A binder at this site has to cover exposed hydrophobic side chains while accommodating the charged groups and bare backbone around them. The target is a nitroreductase family deazaflavin-dependent oxidoreductase from Actinomycetes, and the surface in question is a group of strands and adjoining loops. The binder is a nanobody. All structures and binding changes here come from a computational model that evaluates predicted interfaces, and none is measured.

Target sequence: MPTVPSDEEFRTYNEGVIREFRANRGTVSRPPFPILLLTTTGARTGRRATVPLGFGVDDEGRVFVVASKAGSPTHPAWFHNLRADPVVTVELGAGSYRARAVVTTGEERDRLYRLVSDGTSAYEQNTDRKFPVIVLEGVPAPA

Starting nanobody: QVQLVESGGGLVQPGRSLRLSCAASGYDEEIFFMAWYRQAPGKQRELVASIVLDVITKYADSVKGRFTISRDNGKNTVYLQMNSLKPEDTAVYYCNVFRNSYWGQGTQVTVSS

Here is the predicted structure of the unmutated complex.
């Protein structure tokens, strides 16, 4: 039977994606869709952790991510991290920005989620399961 | 303190083009969100176009295909190329950075026969 990739295998894959992203001004060959890099601060450890994520953009140009984590028994570490410290770093294209992560709720969450769900995949996710949707709104550097 | 200087407005005939520029100063890092808004007399200010870094662009439906937002890599200058101008495009155009946080004083665009 196929086994779930180990944490080391998953980390190695992400490290490769991150390296490609930075070398190619934000373009990667895998996954085959646009991504950003999100860097959060570990809630318990204080260490910074960077992950590649797919993202959406709303009609006002706000960048957001969805914590869907298929197959995971728990929330991803980056979600816990941004709840503890919502000031994060986002790399997008060849640039980066400091952002405040805002976990959306209610009608706003639902609206943003619909922007990234395919019409066909929306049916699969209408079953009371609500993935967190997090807006990554840029903030100026402190003076 | 971020300061914004707009330029490029004017009076033009329908069908012509203008290019607006907005230079941001007083900020050392790359500005992640830059945008153009406009406000016609008696109307609310509306988003015309926005750009996140140099990657993600959005446009109002009324200007799609005619206007192009762009920026120089590594500079905090944003441009709006306005082609095929119509009288309905007449407005004061405002530069905005950091999503409603800093605004320019505006530049008048008038499209008239």
């Amino acid at each position: 039977m196929p086994t779930v990739p180990s944490d080391e295998e998953f980390r190695t894959y992400n490290e490769g994606v991150i390296r490609e992203f930075r070398a190619n001004r934000g373009t990667v060959s895998r996954p085959p869709f646009p991504i950003l890099l999100l860097t959060t601060t570990g809630a318990r450890t204080g260490r910074r952790a960077t992950v590649p994520l797919g993202f959406g953009v709303d009609d006002e140009g706000r960048v957001f991510v969805v914590a869907s984590k298929a197959g995971s028994p728990t929330h991803p570490a980056w979600f816990h991290n941004l709840r503890a410290d919502p000031v994060v770093t986002v790399e997008l294209g060849a640039g980066s920005y400091r952002a405040r992560a805002v976990v959306t709720t209610g009608e706003e969450r639902d609206r943003l989620y619909r922007l990234v769900s395919d019409g066909t995949s929306a049916y699969e996710q209408n079953t009371d399961r609500k993935f967190p949707v997090i807006v990554l709104e840029g903030v100026p550097a402190p003076a | 303190q971020v300061q914004l200087v707009e330029s490029g407005g004017g009076l033009v005939q329908p069908g012509r083009s203008l290019r607006l520029s907005c230079a941001a100063s007083g900020y050392d890092e790359e500005i992640f969100f830059m945008a153009w808004y406009r406000q016609a007399p008696g109307k609310q200010r509306e988003l015309v176009a926005s750009i996140v870094l140099d990657v993600i662009t959005k446009y109002a439906d009324s200007v799609k295909g005619r206007f192009t937002i762009s920026r120089d890599n590594g500079k905090n200058t944003v441009y709006l190329q306005m082609n095929s101008l119509k009288p309905e495009d007449t407005a004061v155009y405002y530069c905005n950075v950091f999503r409603n946080s800093y605004w320019g004083q505006g530049t008048q665009v008038t499209v008239s026969s």

Residues are numbered sequentially along each chain, without an antibody numbering scheme. Mutations are always in the nanobody. Each mutant is compared with the parent sequence, meaning the best design up to that point.

## K58A

Scoring of K58A against the target places it below the parent sequence. In CDR2, the nanobody's Lys58 packs against the target's Val57 and Gly61. With alanine, the model cannot place the nanobody confidently. Lysine has a long hydrocarbon stem beneath its charge, and a methyl group probably falls short of the surface that this stem covers.

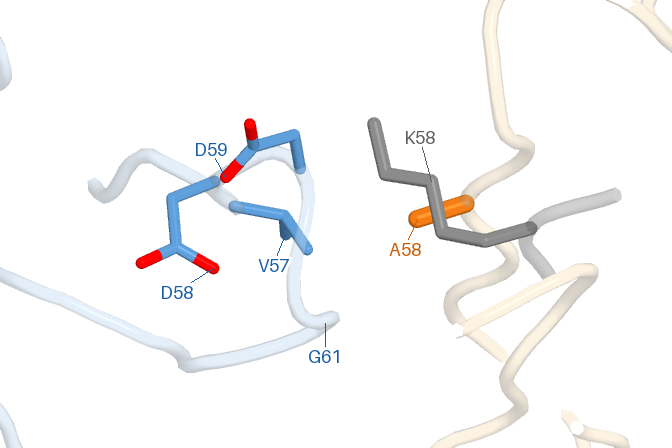
K58A beside the target's Val57, Asp58, Asp59 and Gly61, with the old side chain gray, the new one orange and target residues blue. Dashes in these pictures mark polar contacts in a single prediction; the text follows the consensus of the predictions, so the two can differ.

## R99E

What R99E does to predicted binding is weaken it. Arg99 in CDR3 forms a salt bridge with the target's Glu137, hydrogen-bonds to the backbone of Glu60 and Gly61, and packs against Arg62 and Glu137. The mutant has no reliable docked arrangement. Glutamate cannot donate those hydrogen bonds, and it would bring negative charge to an already acidic spot.

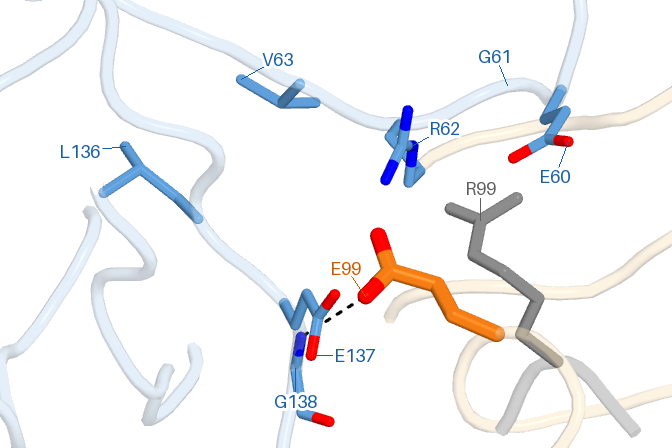
R99E with the target's Glu60, Gly61, Arg62 and Glu137.

## R99A

With R99A in place, binding is predicted to be weaker than for the parent sequence. Alanine removes the group that pairs with the target's Glu137 and reaches the backbone of Glu60 and Gly61, and the complex is again uncertain. Since a neutral residue also loses, repulsion alone is unlikely to explain R99E: arginine's own interactions appear to matter.

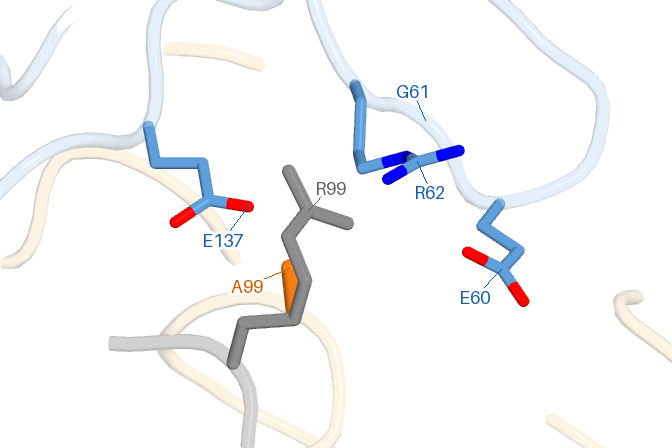
R99A with the target's Glu60, Gly61, Arg62 and Glu137.

## I56N

The model ranks I56N below the parent sequence. Ile56 in CDR2 rests on the target's Val57 and Leu92, and no dependable binding geometry emerges with asparagine. The two side chains are not far apart in size, so polarity is the likelier problem. An amide laid on aliphatic groups gives up water without finding hydrogen-bond partners.

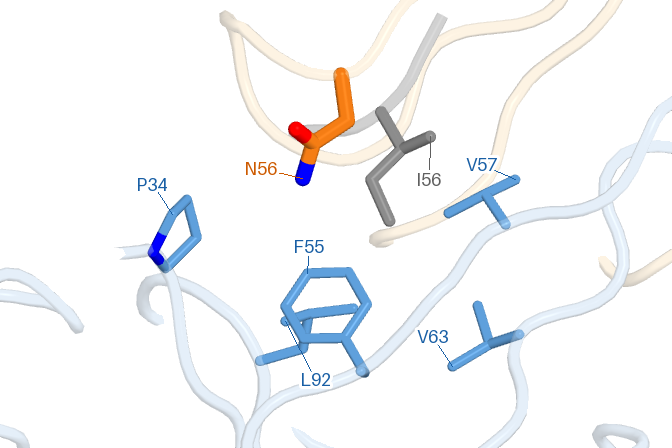
I56N near the target's Phe55, Val57, Val63 and Leu92.

## F98E

F98E weakens predicted binding. The nanobody's Phe98, in CDR3, lies against Val139 and Pro140 near the target's C-terminus, while the mutant's position on the target is unresolved. Valine and proline offer a nonpolar surface that suits an aromatic face, and they would do little to compensate a partly buried carboxylate.

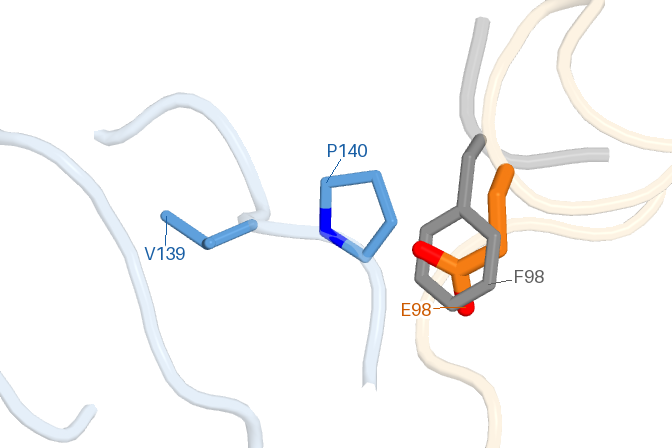
F98E against the target's Val139 and Pro140.

## L53F

With L53F, modelled binding is weaker than for the parent sequence. Leu53 in CDR2 packs on the target's Leu92 and Gly95, but the phenylalanine version yields no trustworthy complex. Both residues are hydrophobic, which points to shape. Glycine lets a neighbor approach the backbone closely, and a rigid ring may fit that space poorly.

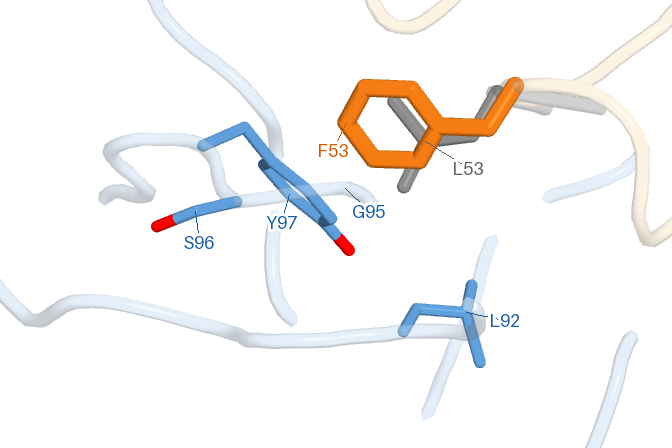
L53F beside the target's Leu92, Gly95, Ser96 and Tyr97.

## E29P

Scoring puts E29P behind the parent sequence. Glu29 in CDR1 makes a salt bridge with the target's Arg98, and with proline the model does not settle on a binding mode. Proline removes the charge and also restricts the loop backbone. This mutant cannot separate the two effects.

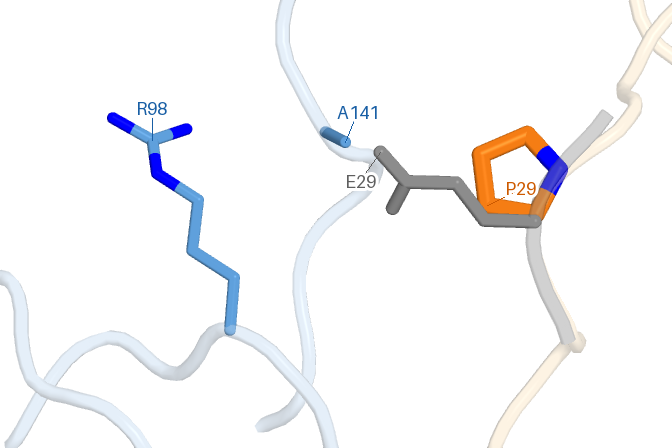
E29P with the target's Arg98 and Ala141.

## S50T

The predicted effect of S50T is to weaken binding. Ser50 in CDR2 only grazes the target's Glu60, yet threonine leaves the docking in doubt. So faint a contact does not explain the loss. The added methyl group might crowd neighboring residues in the nanobody.

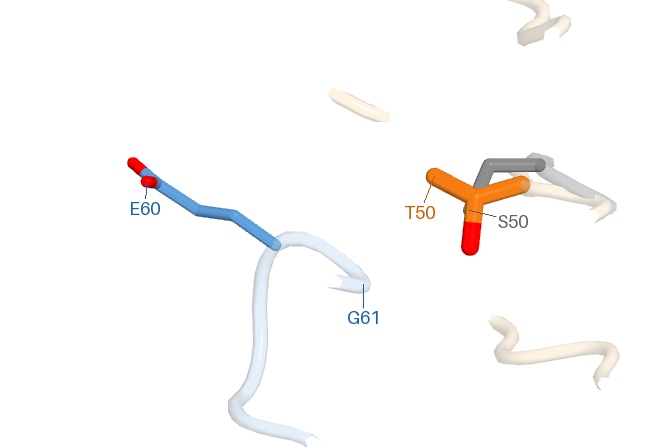
S50T near the target's Glu60 and Gly61.

## F98H

With F98H in place, the nanobody is expected to bind more weakly than the parent sequence. Histidine keeps a flat ring where phenylalanine meets the target's Val139 and Pro140, but no convincing complex results. Its ring is smaller and more polar, so together with F98E it suggests that this contact depends on a nonpolar face.

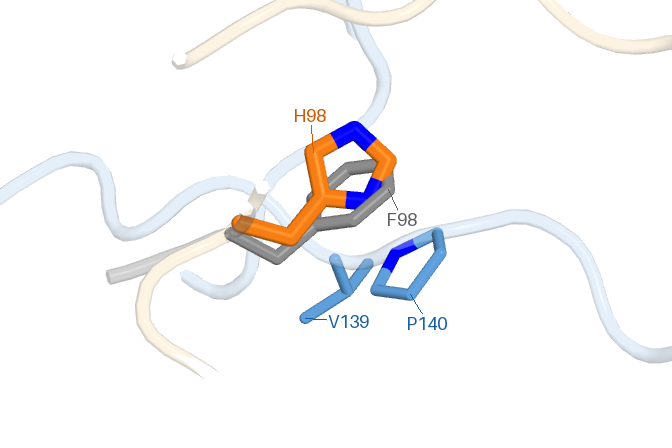
F98H against the target's Val139 and Pro140.

## D28S

Scoring of D28S places it above the parent sequence, and the mutation is carried forward. Neither aspartate nor serine at this CDR1 position touches the target consistently. Elsewhere, the nanobody's Lys58 loses its packing on the target's Val57. These contacts do not account for the gain, though removing a charge from the acidic CDR1 loop might alter its preferred shape.

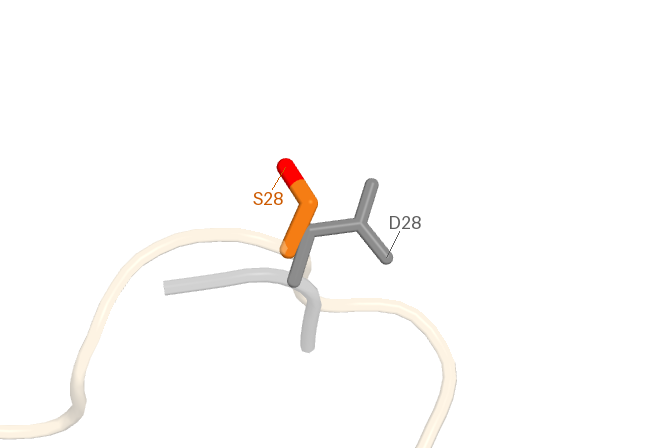
D28S, with no target residue close enough to be drawn.

## V52S

V52S sharply weakens predicted binding relative to the parent sequence, which now contains Ser28. Val52 in CDR2 just brushes the target's Gly61 and Leu92, and the serine mutant cannot be docked with confidence. The loss is larger than those contacts would suggest. Valine may help support the loop that presents the nanobody's Leu53, Val55 and Ile56.

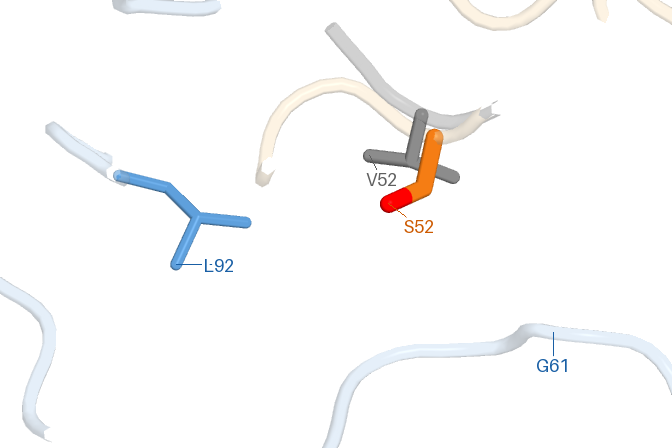
V52S laid onto the earlier design's pose, with the target's Gly61 and Leu92.

## L53I

With L53I, computed binding is far weaker than for the parent sequence. In this background, the nanobody's Leu53 packs on the target's Gly95 and Tyr97, whereas the isoleucine mutant has no well-defined placement. Isoleucine has the same atoms but branches closer to the backbone. Along with L53F, this suggests that the position needs leucine's shape as well as its hydrophobicity.

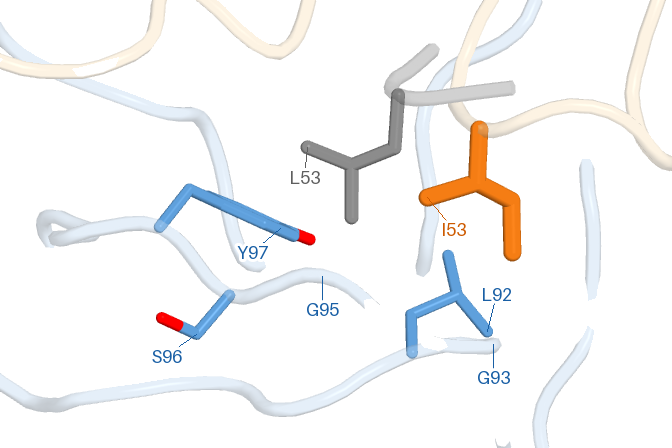
L53I laid onto the earlier design's pose, with the target's Leu92, Gly95, Ser96 and Tyr97.

## F98W

The model places F98W below the parent sequence. Tryptophan retains phenylalanine's packing on the target's Val139 and Pro140 and extends it to Gly138, so lost contacts are not the explanation. The bulkier ring may carry a cost in fit. With glutamate and histidine also losing, a nonpolar ring of phenylalanine's size seems the best match among those tried.

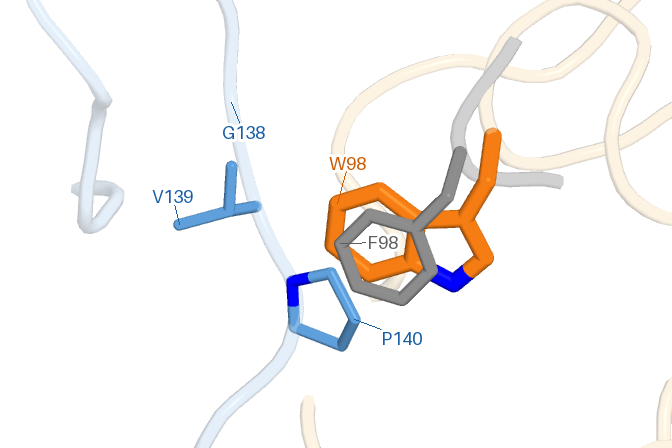
F98W against the target's Gly138, Val139 and Pro140.

## V55P

What V55P does to modelled binding is weaken it greatly. Val55 in CDR2 packs against the target's Leu92, and proline leaves the nanobody without a credible position on the target. Proline is also nonpolar, but it removes a backbone NH and limits the angles a turn can adopt. It may therefore distort CDR2 and displace several contacts at once.

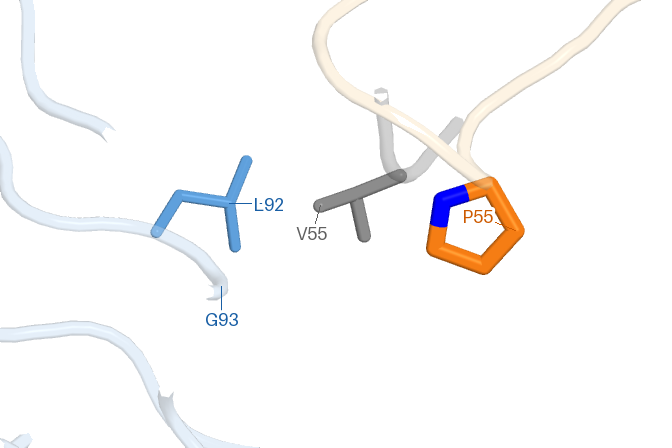
V55P laid onto the earlier design's pose, with the target's Leu92 and Gly93.

## Y27W

With Y27W in place, predicted binding is stronger than for the parent sequence, and the mutation is kept. Tyr27 in CDR1 packs on the target's Pro140 and hydrogen-bonds to the backbone of Ala141. Tryptophan loses that bond and only skims Pro140. However, the nanobody's Glu29 now packs on Ala141 and hydrogen-bonds to its backbone. The benefit may be indirect, with a neighbor taking over the contact at the target's tail.

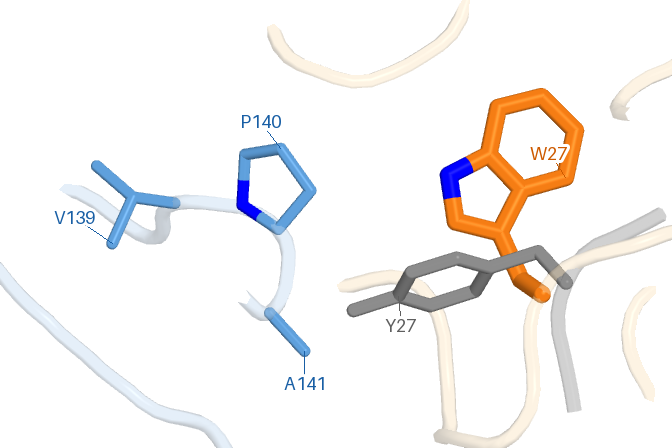
Y27W near the target's Val139, Pro140 and Ala141.

## F32Y

Scoring puts F32Y ahead of the parent sequence, so it joins Trp27 and Ser28 in the nanobody. Phe32 in CDR1 packs against the target's Tyr97, Glu137 and Gly138. Tyrosine preserves all of this and adds hydrogen bonds to Glu137 and the backbone of Gly138. The gain probably comes from placing a hydroxyl among polar partners while the ring stays seated.

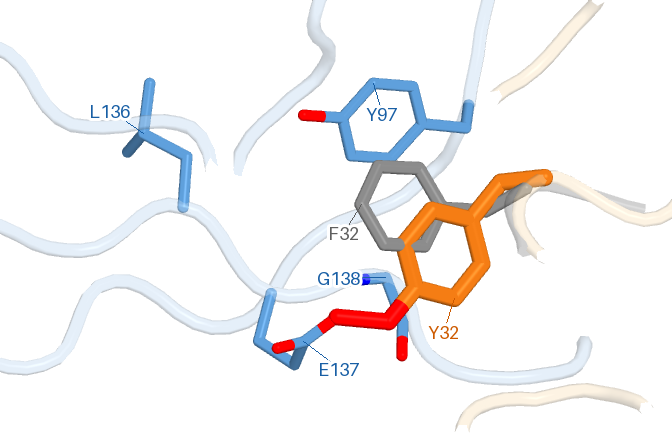
F32Y with the target's Tyr97, Leu136, Glu137 and Gly138.

## E29L

E29L greatly weakens predicted binding. In the parent sequence, the nanobody's Glu29 forms a salt bridge with the target's Arg98, packs on Pro140 and Ala141, and hydrogen-bonds to the Ala141 backbone. Leucine retains only the packing on Ala141. It lacks proline's backbone restriction, so the losses with both residues point to the carboxylate as the important feature.

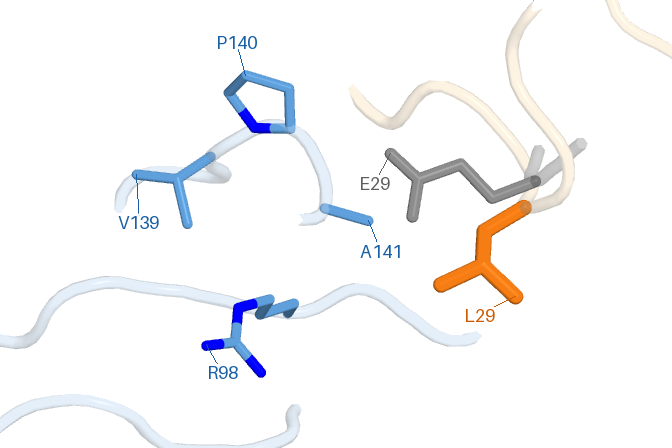
E29L with the target's Arg98, Val139, Pro140 and Ala141.

## What the target asks of a binder

The best design carries Y27W, D28S and F32Y, all in CDR1. It ranks far above the starting nanobody and has a confidently predicted interface.

Final nanobody: QVQLVESGGGLVQPGRSLRLSCAASGWSEEIYFMAWYRQAPGKQRELVASIVLDVITKYADSVKGRFTISRDNGKNTVYLQMNSLKPEDTAVYYCNVFRNSYWGQGTQVTVSS

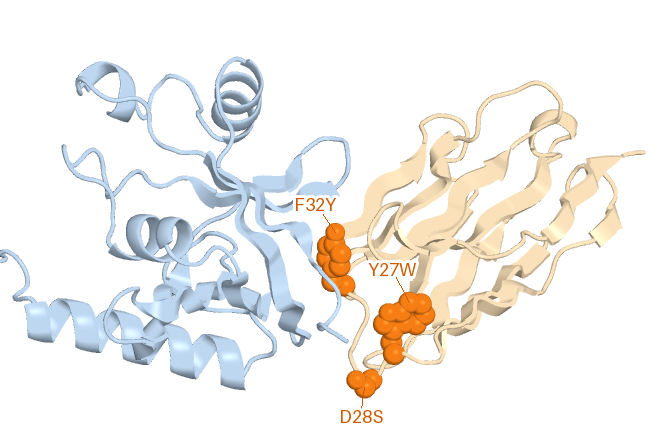
The final complex, with the target pale blue, the nanobody pale orange and the side chains that differ from the start as orange spheres.

The predictions favor a charged anchor in each of CDR1 and CDR3. The nanobody's Glu29 pairs with the target's Arg98 and bonds to the Ala141 backbone, while its Arg99 pairs with the target's Glu137 and bonds to the backbone of Glu60 and Gly61. Position 32 does better with tyrosine, which combines ring packing with hydrogen bonds to the target's Glu137 and Gly138.

The nonpolar contacts appear to need particular shapes. In the final model, the nanobody's Leu53 covers the target's Leu92 and Gly95 through Tyr97, its Val55 meets Leu92, and its Ile56 meets Val57. Its Phe98 lies along the target's Gly138 through Pro140. The long side chain of its Lys58 packs on the target's Gly61 and bonds to the Asp58 backbone.

Nanobody positions with little direct contact also count: the model prefers Trp27 and Ser28, and favors keeping Ser50 and Val52. The predictions argue against removing either charged anchor, shortening Lys58, putting polar residues at 52, 56 or 98, introducing proline at 29 or 55, and assuming that one hydrophobic side chain can stand in for another at 53 or 98.